# Reviewing a nanobody against a DUF1330 protein

The starting design was a nanobody (VHH) set against a helical face and adjoining loop of a DUF1330 domain-containing protein from Pseudomonadota.

Target: MTAFYIGQHEIDDEAAFADYLKQTRPFIEKHGGRYLTKAGTHEMLEGPRPSRVVVVEFPSKRAIKDWYNDPGYRPLIAKRHAAARSVMIAVEGQ

Starting binder: QVQLQESGGGLVQAGGSLRLSCAASGSLFSSDIAGWYRQAPGKQREFVAISIDGETVYAGSVKGRFTISRDNAKNTVYLQMNSLEPEDTAVYYCNVMQGSKDYWGQGTQVTVSA

In silico complex, binder last:
Amino acid sequence: MTAFYIGQHEIDDEAAFADYLKQTRPFIEKHGGRYLTKAGTHEMLEGPRPSRVVVVEFPSKRAIKDWYNDPGYRPLIAKRHAAARSVMIAVEGQ
Amino acid sequence: QVQLQESGGGLVQAGGSLRLSCAASGSLFSSDIAGWYRQAPGKQREFVAISIDGETVYAGSVKGRFTISRDNAKNTVYLQMNSLEPEDTAVYYCNVMQGSKDYWGQGTQVTVSA
């Protein structure tokens, strides 16, 4: 049953966040993630605008958790925390 | 094995515009990460922009003035640079990451005169 990772990021350090994105991409792909949304196209219907919004489809919510807990990804979490304030959500699809 | 060749650099007056091109020797796929970095004399190479799967991130100093784009049919990455300032003077490097492989061009000089 497919699931979705939804990321909202307020980027504080653009260079550090770009490095995080480059290093993180292989881990998302390793766990079967597929990006569903075009960058920079989010429009606010209400509320403050986050710097970045991403939606990534995974084969299961387990796959999202396996990505998040991947030993290779774990150090990148510290890089993301240093570069951005994030809300990261896993939700099941229908 | 991707080889990258930048072009479009040169001398320009402050307030002017330049468009850099980066030609890739192989196919560029939408999943590839493309980027631009720059290095001024006596400074470390610094991030300018990346394009990743339809998303873009810019350094704060260039946001609103520079635009990264790509034409995958032509295997080319672009950097449109508007409202140039003397502090934009640097060698600009193209970067492409395919999977885990990170490729760099030789650089093109941009000089912005006051």

Residues are numbered sequentially along each chain, without an antibody scheme. All structures and binding outcomes here were computed, and none was measured.

The binder's Phe47, Ile50 and Ile52 covered a helical stretch spanning target Glu14 to Arg25. Its Ile33, Asn95, Met97 and Asp102 gathered around target Lys22. Binder Asp53, Glu55 and Lys63 formed salt bridges with target Arg25, Arg52 and Glu14, respectively. Every mutation below was made in the binder.

## 1. Ile50→Tyr

The calculation disfavored this mutant. Ile50 had packed against target Ala18 and Leu21, whereas tyrosine gave no reliable pose. An aromatic ring may have been too bulky so near the helix.

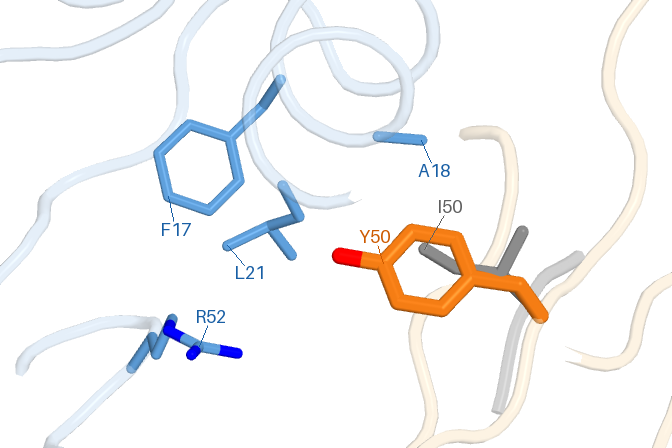
Ile50→Tyr is overlaid on the earlier pose near target Ala18 and Leu21, with the old side chain gray, the new one orange and target residues blue. These views use one predicted model apiece and draw its polar contacts as dashes; the text follows the consensus of the predictions, so the two can differ.

## 2. Asp53→Asn and Gly99→Asp

Predicted affinity was essentially unchanged, and neither mutation was kept. Asn53 still touched target Tyr35 but lost the salt bridge to target Arg25, while Asp99 found no lasting partner. That bridge appeared dispensable, although a new contact between Ile50 and target Lys22 may have compensated.

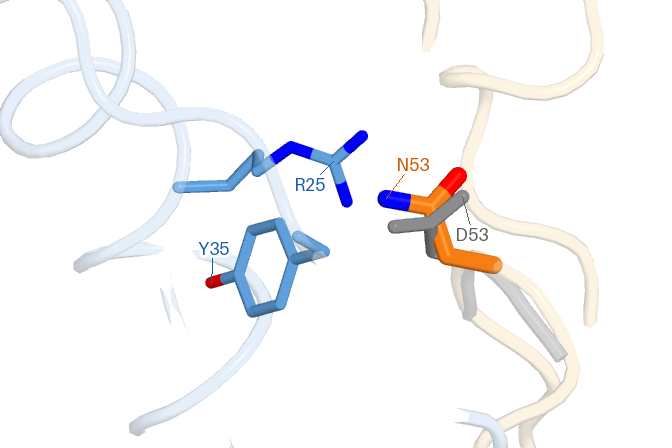
Asp53→Asn is shown with target Arg25 and Tyr35.

## 3. Ser31→Asp, Asp53→Lys and Glu55→Asp

This mutant was inferior by the score and had no dependable pose. Lys53 brought positive charge toward target Arg25, and the shorter Asp55 may have fallen short of target Arg52. Neither explanation was tested alone.

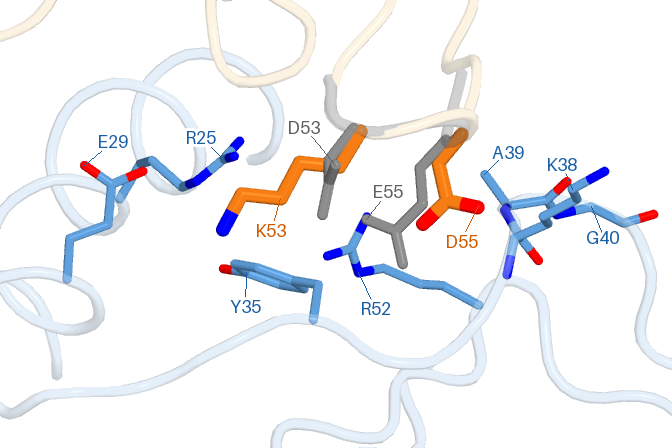
Glu55→Asp and Asp53→Lys are overlaid on the earlier pose near target Arg25 and Arg52.

## 4. Ser31→Asn, Gly54→Asp and Glu55→Leu

The modelled interface improved, making this mutant the running best. The pose shifted, and Asp54 lay against target Ala39 and Gly40, taking over Glu55's salt bridge to target Arg52. Leu55 only grazed the target, while Asn31 preserved a backbone hydrogen bond to target Arg25. Binder Phe47 lost its helix contacts, but Asp53 also reached target Arg52. Relocating the acid plausibly helped, though no mutation could be credited individually.

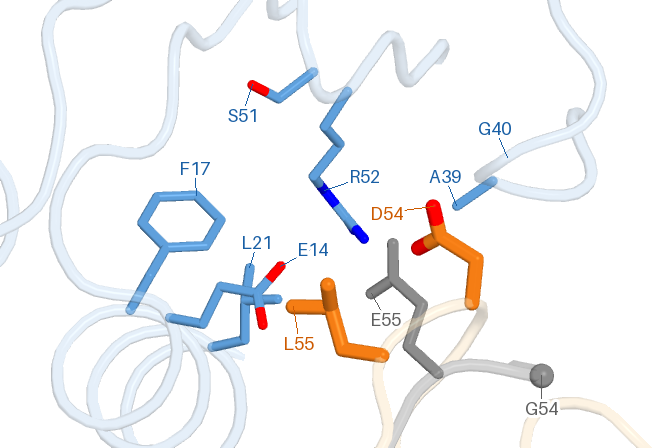
Glu55→Leu and Gly54→Asp are shown near target Ala39, Gly40 and Arg52, with the old binder overlaid on the new pose.

## 5. Ile52→Phe and Gly99→Ala

The calculation favored the pair, and both entered the running best. Ile52 had touched target Ala18 and Leu21; the longer phenylalanine spanned from target Leu21 to Ala39 in the loop. Asp53 traded its salt bridges for contact with target Lys38 and a hydrogen bond to the target Ala39 backbone. Ala99 remained peripheral, making the ring the likelier contributor.

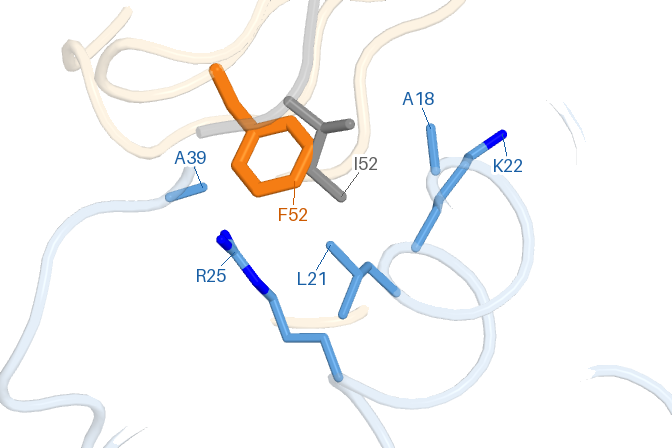
Ile52→Phe is shown with target Ala18, Leu21 and Ala39.

## 6. Ile50→Phe and Ser100→Ile

Predicted affinity was far lower, with no credible pose. Ile50, now beside target Lys22, again gave way to a ring. Ser100 had rested on target Pro26 and hydrogen-bonded to target Glu29, a bond isoleucine's side chain cannot make. Either change could have been responsible.

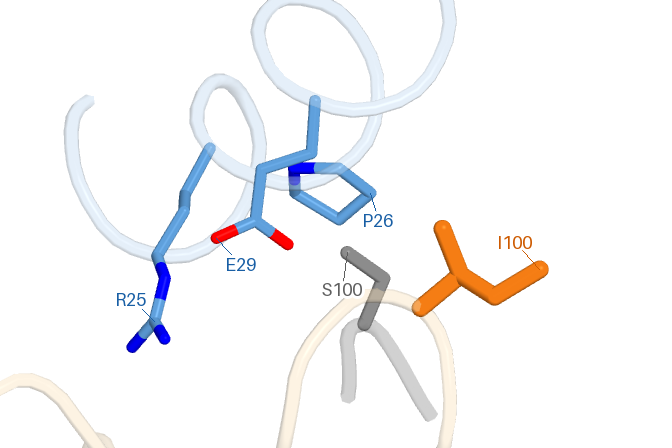
Ser100→Ile is shown with target Pro26 and Glu29.

## 7. Ser100→Asp

This single mutation was computed to be strongly unfavorable, leaving the pose uncertain. Replacing the hydroxyl with a carboxylate probably turned a hydrogen bond with target Glu29 into repulsion.

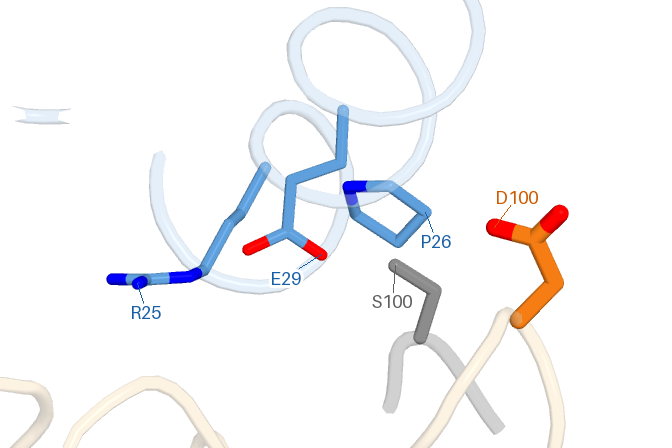
Ser100→Asp is shown with target Arg25, Pro26 and Glu29.

## 8. Phe52→Ile and Asp54→Gly

The modelled interface deteriorated with these reversions. Ile52 kept target Leu21 but no longer reached target Ala39. Gly54 lost Asp54's backbone hydrogen bond to that alanine and its contact with target Thr41. Asp53 left the loop for target Arg25 and Arg52, suggesting that gripping the loop mattered more than regaining salt bridges.

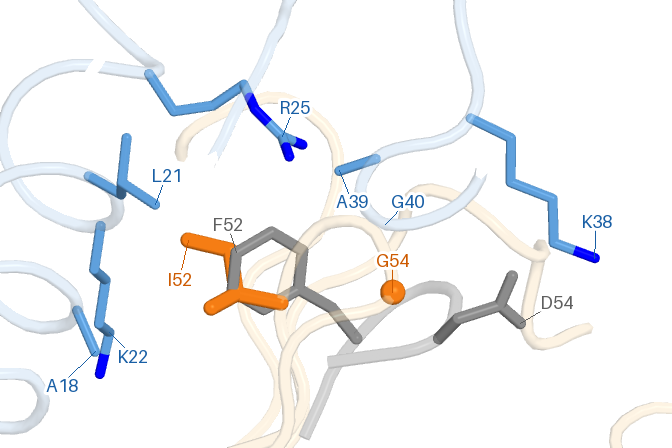
Phe52→Ile and Asp54→Gly are shown with target Leu21, Ala39 and Gly40.

## 9. Asp53→Glu, Leu55→Met and Ser100→Lys

The mutant was far inferior by the score and could not be placed with confidence. Asp53 and Leu55 had both fitted against the loop at target Ala39, where longer side chains may have sat poorly. Lys100 offered a charge complementary to target Glu29 but did not rescue the combination.

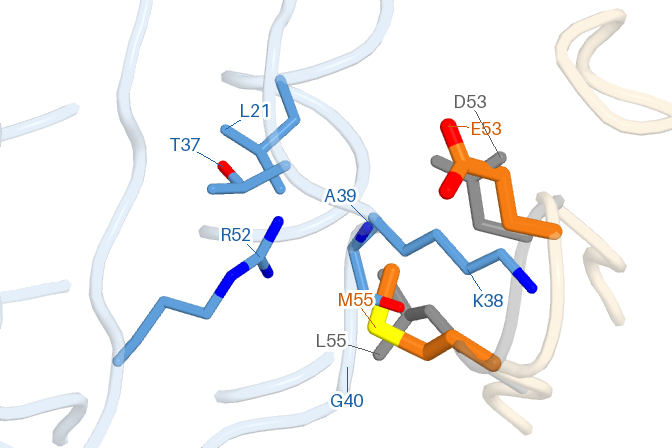
Leu55→Met and Asp53→Glu are overlaid on the earlier pose near target Lys38, Ala39 and Gly40.

## 10. Phe52→Trp, Asp54→Gly and Val57→Tyr

These mutations were strongly disfavored by the calculation. Trp52 reached target Arg25, Tyr35 and Arg52, while Tyr57 extended to target Ile11, Phe17 and Leu21. However, binder positions 52, 53 and 54 all lost hold of target Ala39. The broader aromatic contacts apparently did not make up for releasing the loop.

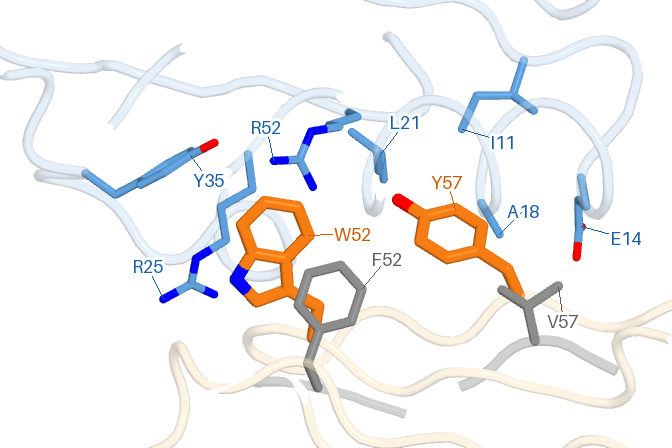
Val57→Tyr and Phe52→Trp are shown with target Ile11, Leu21, Tyr35 and Arg52.

## 11. Ile33→Gly, Leu55→Arg and Asn95→Tyr

The modelled interface deteriorated sharply, and no convincing pose emerged. Ile33 had packed on target Lys22 and Arg25, and Asn95 had hydrogen-bonded to that lysine. Both supports were altered while Arg55 added positive charge near target Arg52, so the causes could not be separated.

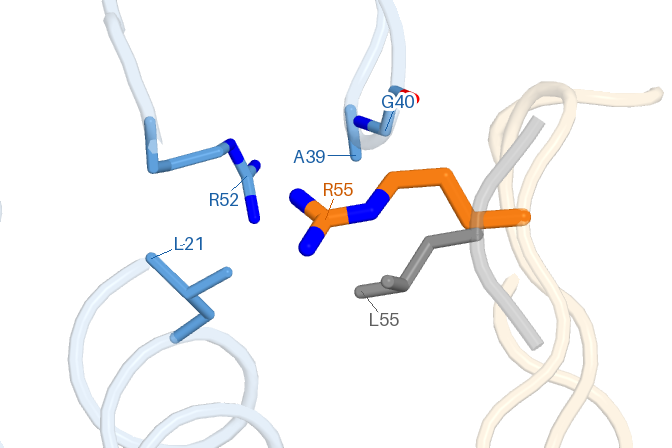
Leu55→Arg is overlaid on the earlier pose near target Ala39, Gly40 and Arg52.

## 12. Val57→Leu

Predicted affinity was much higher, and Leu57 joined the running best. It retained valine's contacts with target Glu14 and Ala18 while giving up target Ala15. Elsewhere, Phe47 gained target Ala18, Phe52 met target Arg52, and the Tyr58 backbone hydrogen-bonded to target Glu14. Leucine's extra reach probably seated the neighboring residues better.

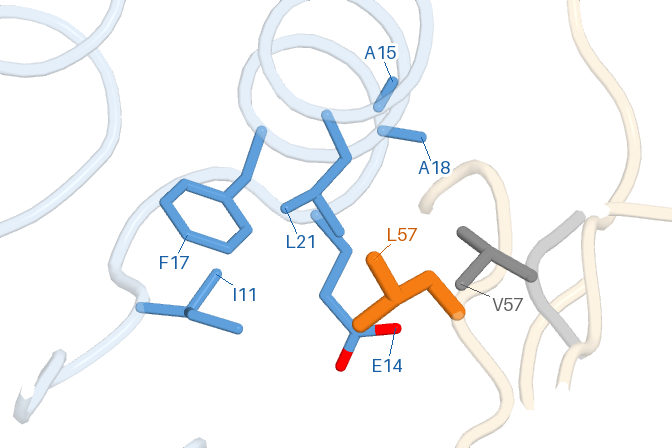
Val57→Leu is shown with target Glu14, Ala15 and Ala18.

## 13. Asp32→Asn, Leu55→Lys and Asp102→Thr

The combination was computed to be highly unfavorable and lacked a trustworthy pose. Asp32 had hardly touched the target, but Leu55 had shared a backbone hydrogen bond with target Ala39, and Asp102 had paired with target Lys22. Removing two acids and adding a lysine may have suited this basic surface poorly.

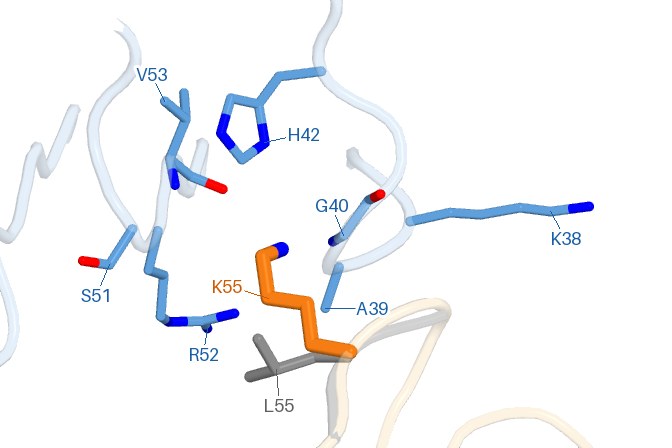
Leu55→Lys is overlaid on the earlier pose near target Lys38, Ala39 and Arg52.

## 14. Asp32→Ala and Leu57→Ile

The calculation heavily disfavored this mutant, whose placement was unreliable. Isoleucine branches closer to the backbone than leucine and may have fitted less well against target Glu14 and Ala18. Losing Asp32, at the fringe of target Arg25, could also have mattered.

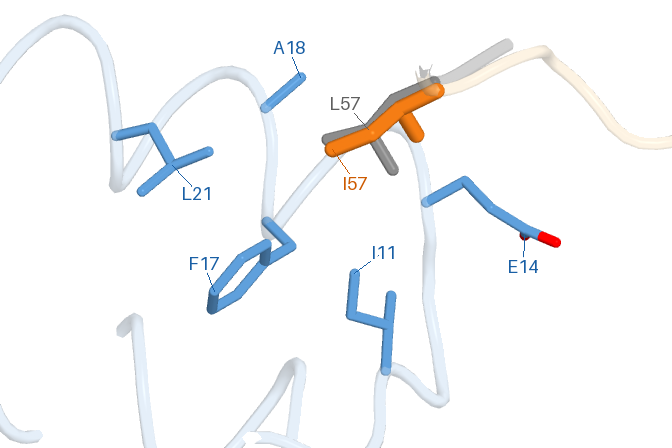
Leu57→Ile is shown with target Glu14, Phe17 and Ala18.

## 15. Asp102→Trp

Predicted affinity was much lower, and no firm pose was found. Tryptophan removed the salt bridge to target Lys22 and added considerable bulk, suggesting that a small acid suited this position.

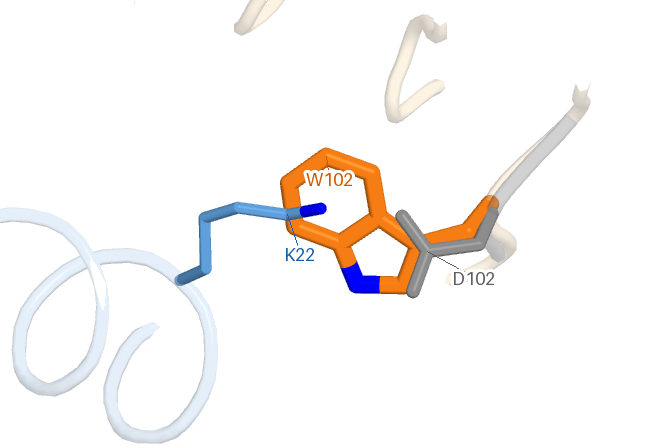
Asp102→Trp is overlaid on the earlier pose beside target Lys22.

## 16. Asp53→Pro and Leu57→Met

The pair was markedly inferior by the score. In a shifted pose, Pro53 touched target Arg25 instead of the loop, Phe52 left target Ala39, and Met57 kept target Ala18 but lost target Glu14. A new salt bridge from Asp54 to target Arg25 apparently could not offset these losses.

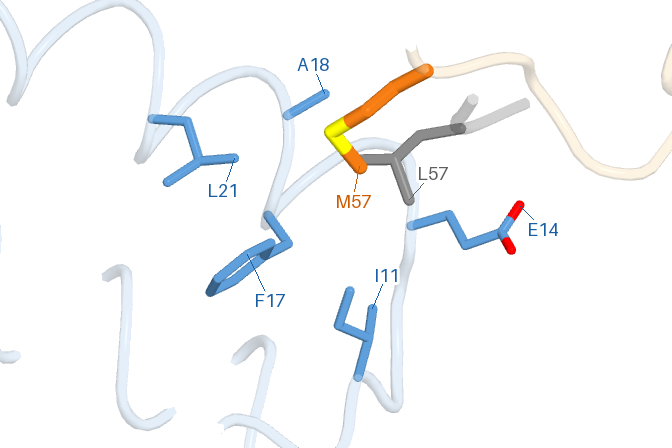
Leu57→Met is shown with target Glu14, Ala18 and Leu21.

## 17. Asp32→Pro, Leu55→Arg and Ser100→Pro

The modelled interface deteriorated severely, with no well-defined pose. Arginine again replaced the leucine against target Ala39, and Pro100 removed the hydroxyl facing target Glu29. The prolines may also have distorted CDR1 and CDR3.

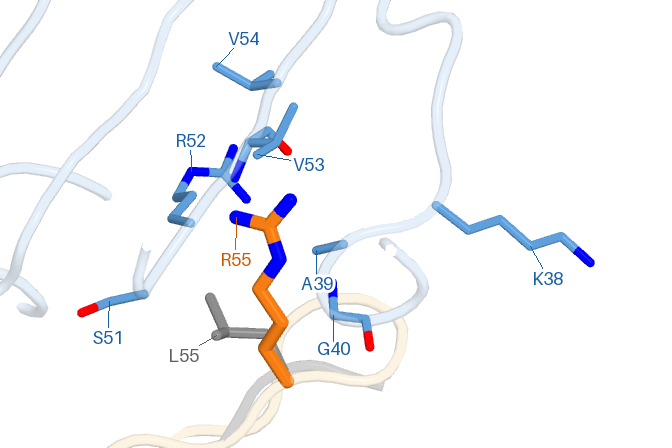
Leu55→Arg is overlaid on the earlier pose near target Lys38, Ala39 and Arg52.

## 18. Phe52→Arg, Leu57→Thr and Tyr58→Val

This mutant was computed to be very unfavorable, and its pose was unresolved. The ring touching target Leu21, Ala39 and Arg52 became a cation, inviting repulsion, while threonine offered less nonpolar surface to target Ala18. Tyr58 had bonded through its backbone, so the contacts did not explain valine's part.

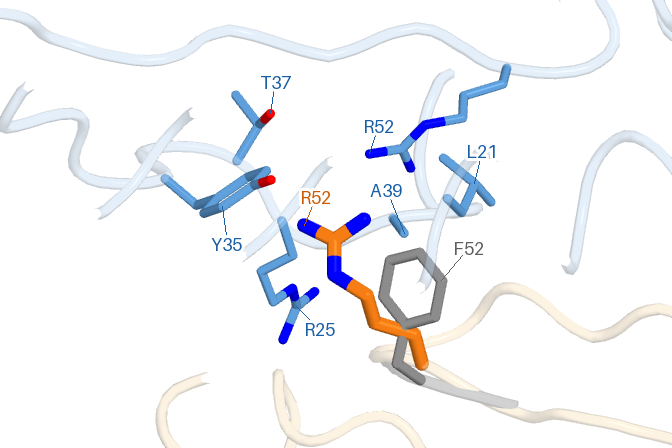
Phe52→Arg is overlaid on the earlier pose near target Leu21, Ala39 and Arg52.

## What this target wants from a binder

Mutant 12 was the best overall, far superior to the start by the score, with a confidently predicted interface. It carried Ser31→Asn, Ile52→Phe, Gly54→Asp, Glu55→Leu, Val57→Leu and Gly99→Ala.

Final binder: QVQLQESGGGLVQAGGSLRLSCAASGSLFSNDIAGWYRQAPGKQREFVAISFDDLTLYAGSVKGRFTISRDNAKNTVYLQMNSLEPEDTAVYYCNVMQASKDYWGQGTQVTVSA

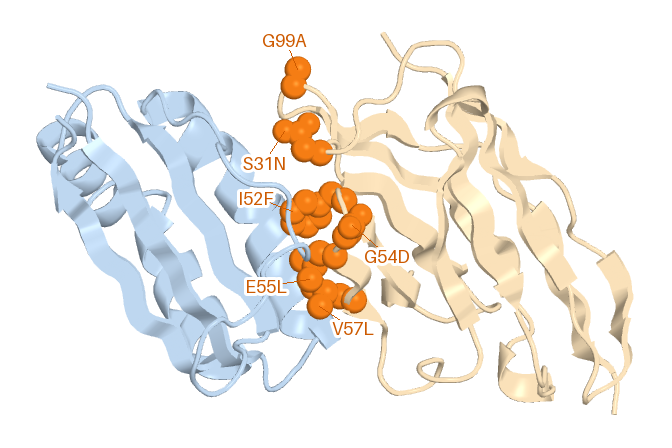
The final complex shows the target in pale blue, the binder in pale orange and side chains changed from the start as orange spheres.

The predictions favored a CDR2 that held helix and loop together. Binder Phe52 spanned target Leu21 and Ala39, while Asp53, Asp54 and Leu55 hydrogen-bonded to that alanine's backbone. Around target Ala18 they favored nonpolar packing from Phe47, Ile50 and especially Leu57, the only gain isolated by a single mutation.

Along the rest of the helix, they favored an acid at binder position 102 for target Lys22, supported by Ile33, Asn95 and Met97, and a small hydrogen-bond donor at 100 for target Glu29.

The clearest changes to avoid were tyrosine at binder position 50, aspartate at 100 and tryptophan at 102. Positive charges at 52, 53 or 55 and replacements for Leu57 were also disfavored, though only in combinations. Extra salt bridges or larger rings did not raise predicted affinity when the hold on the target's Ala39 loop was lost.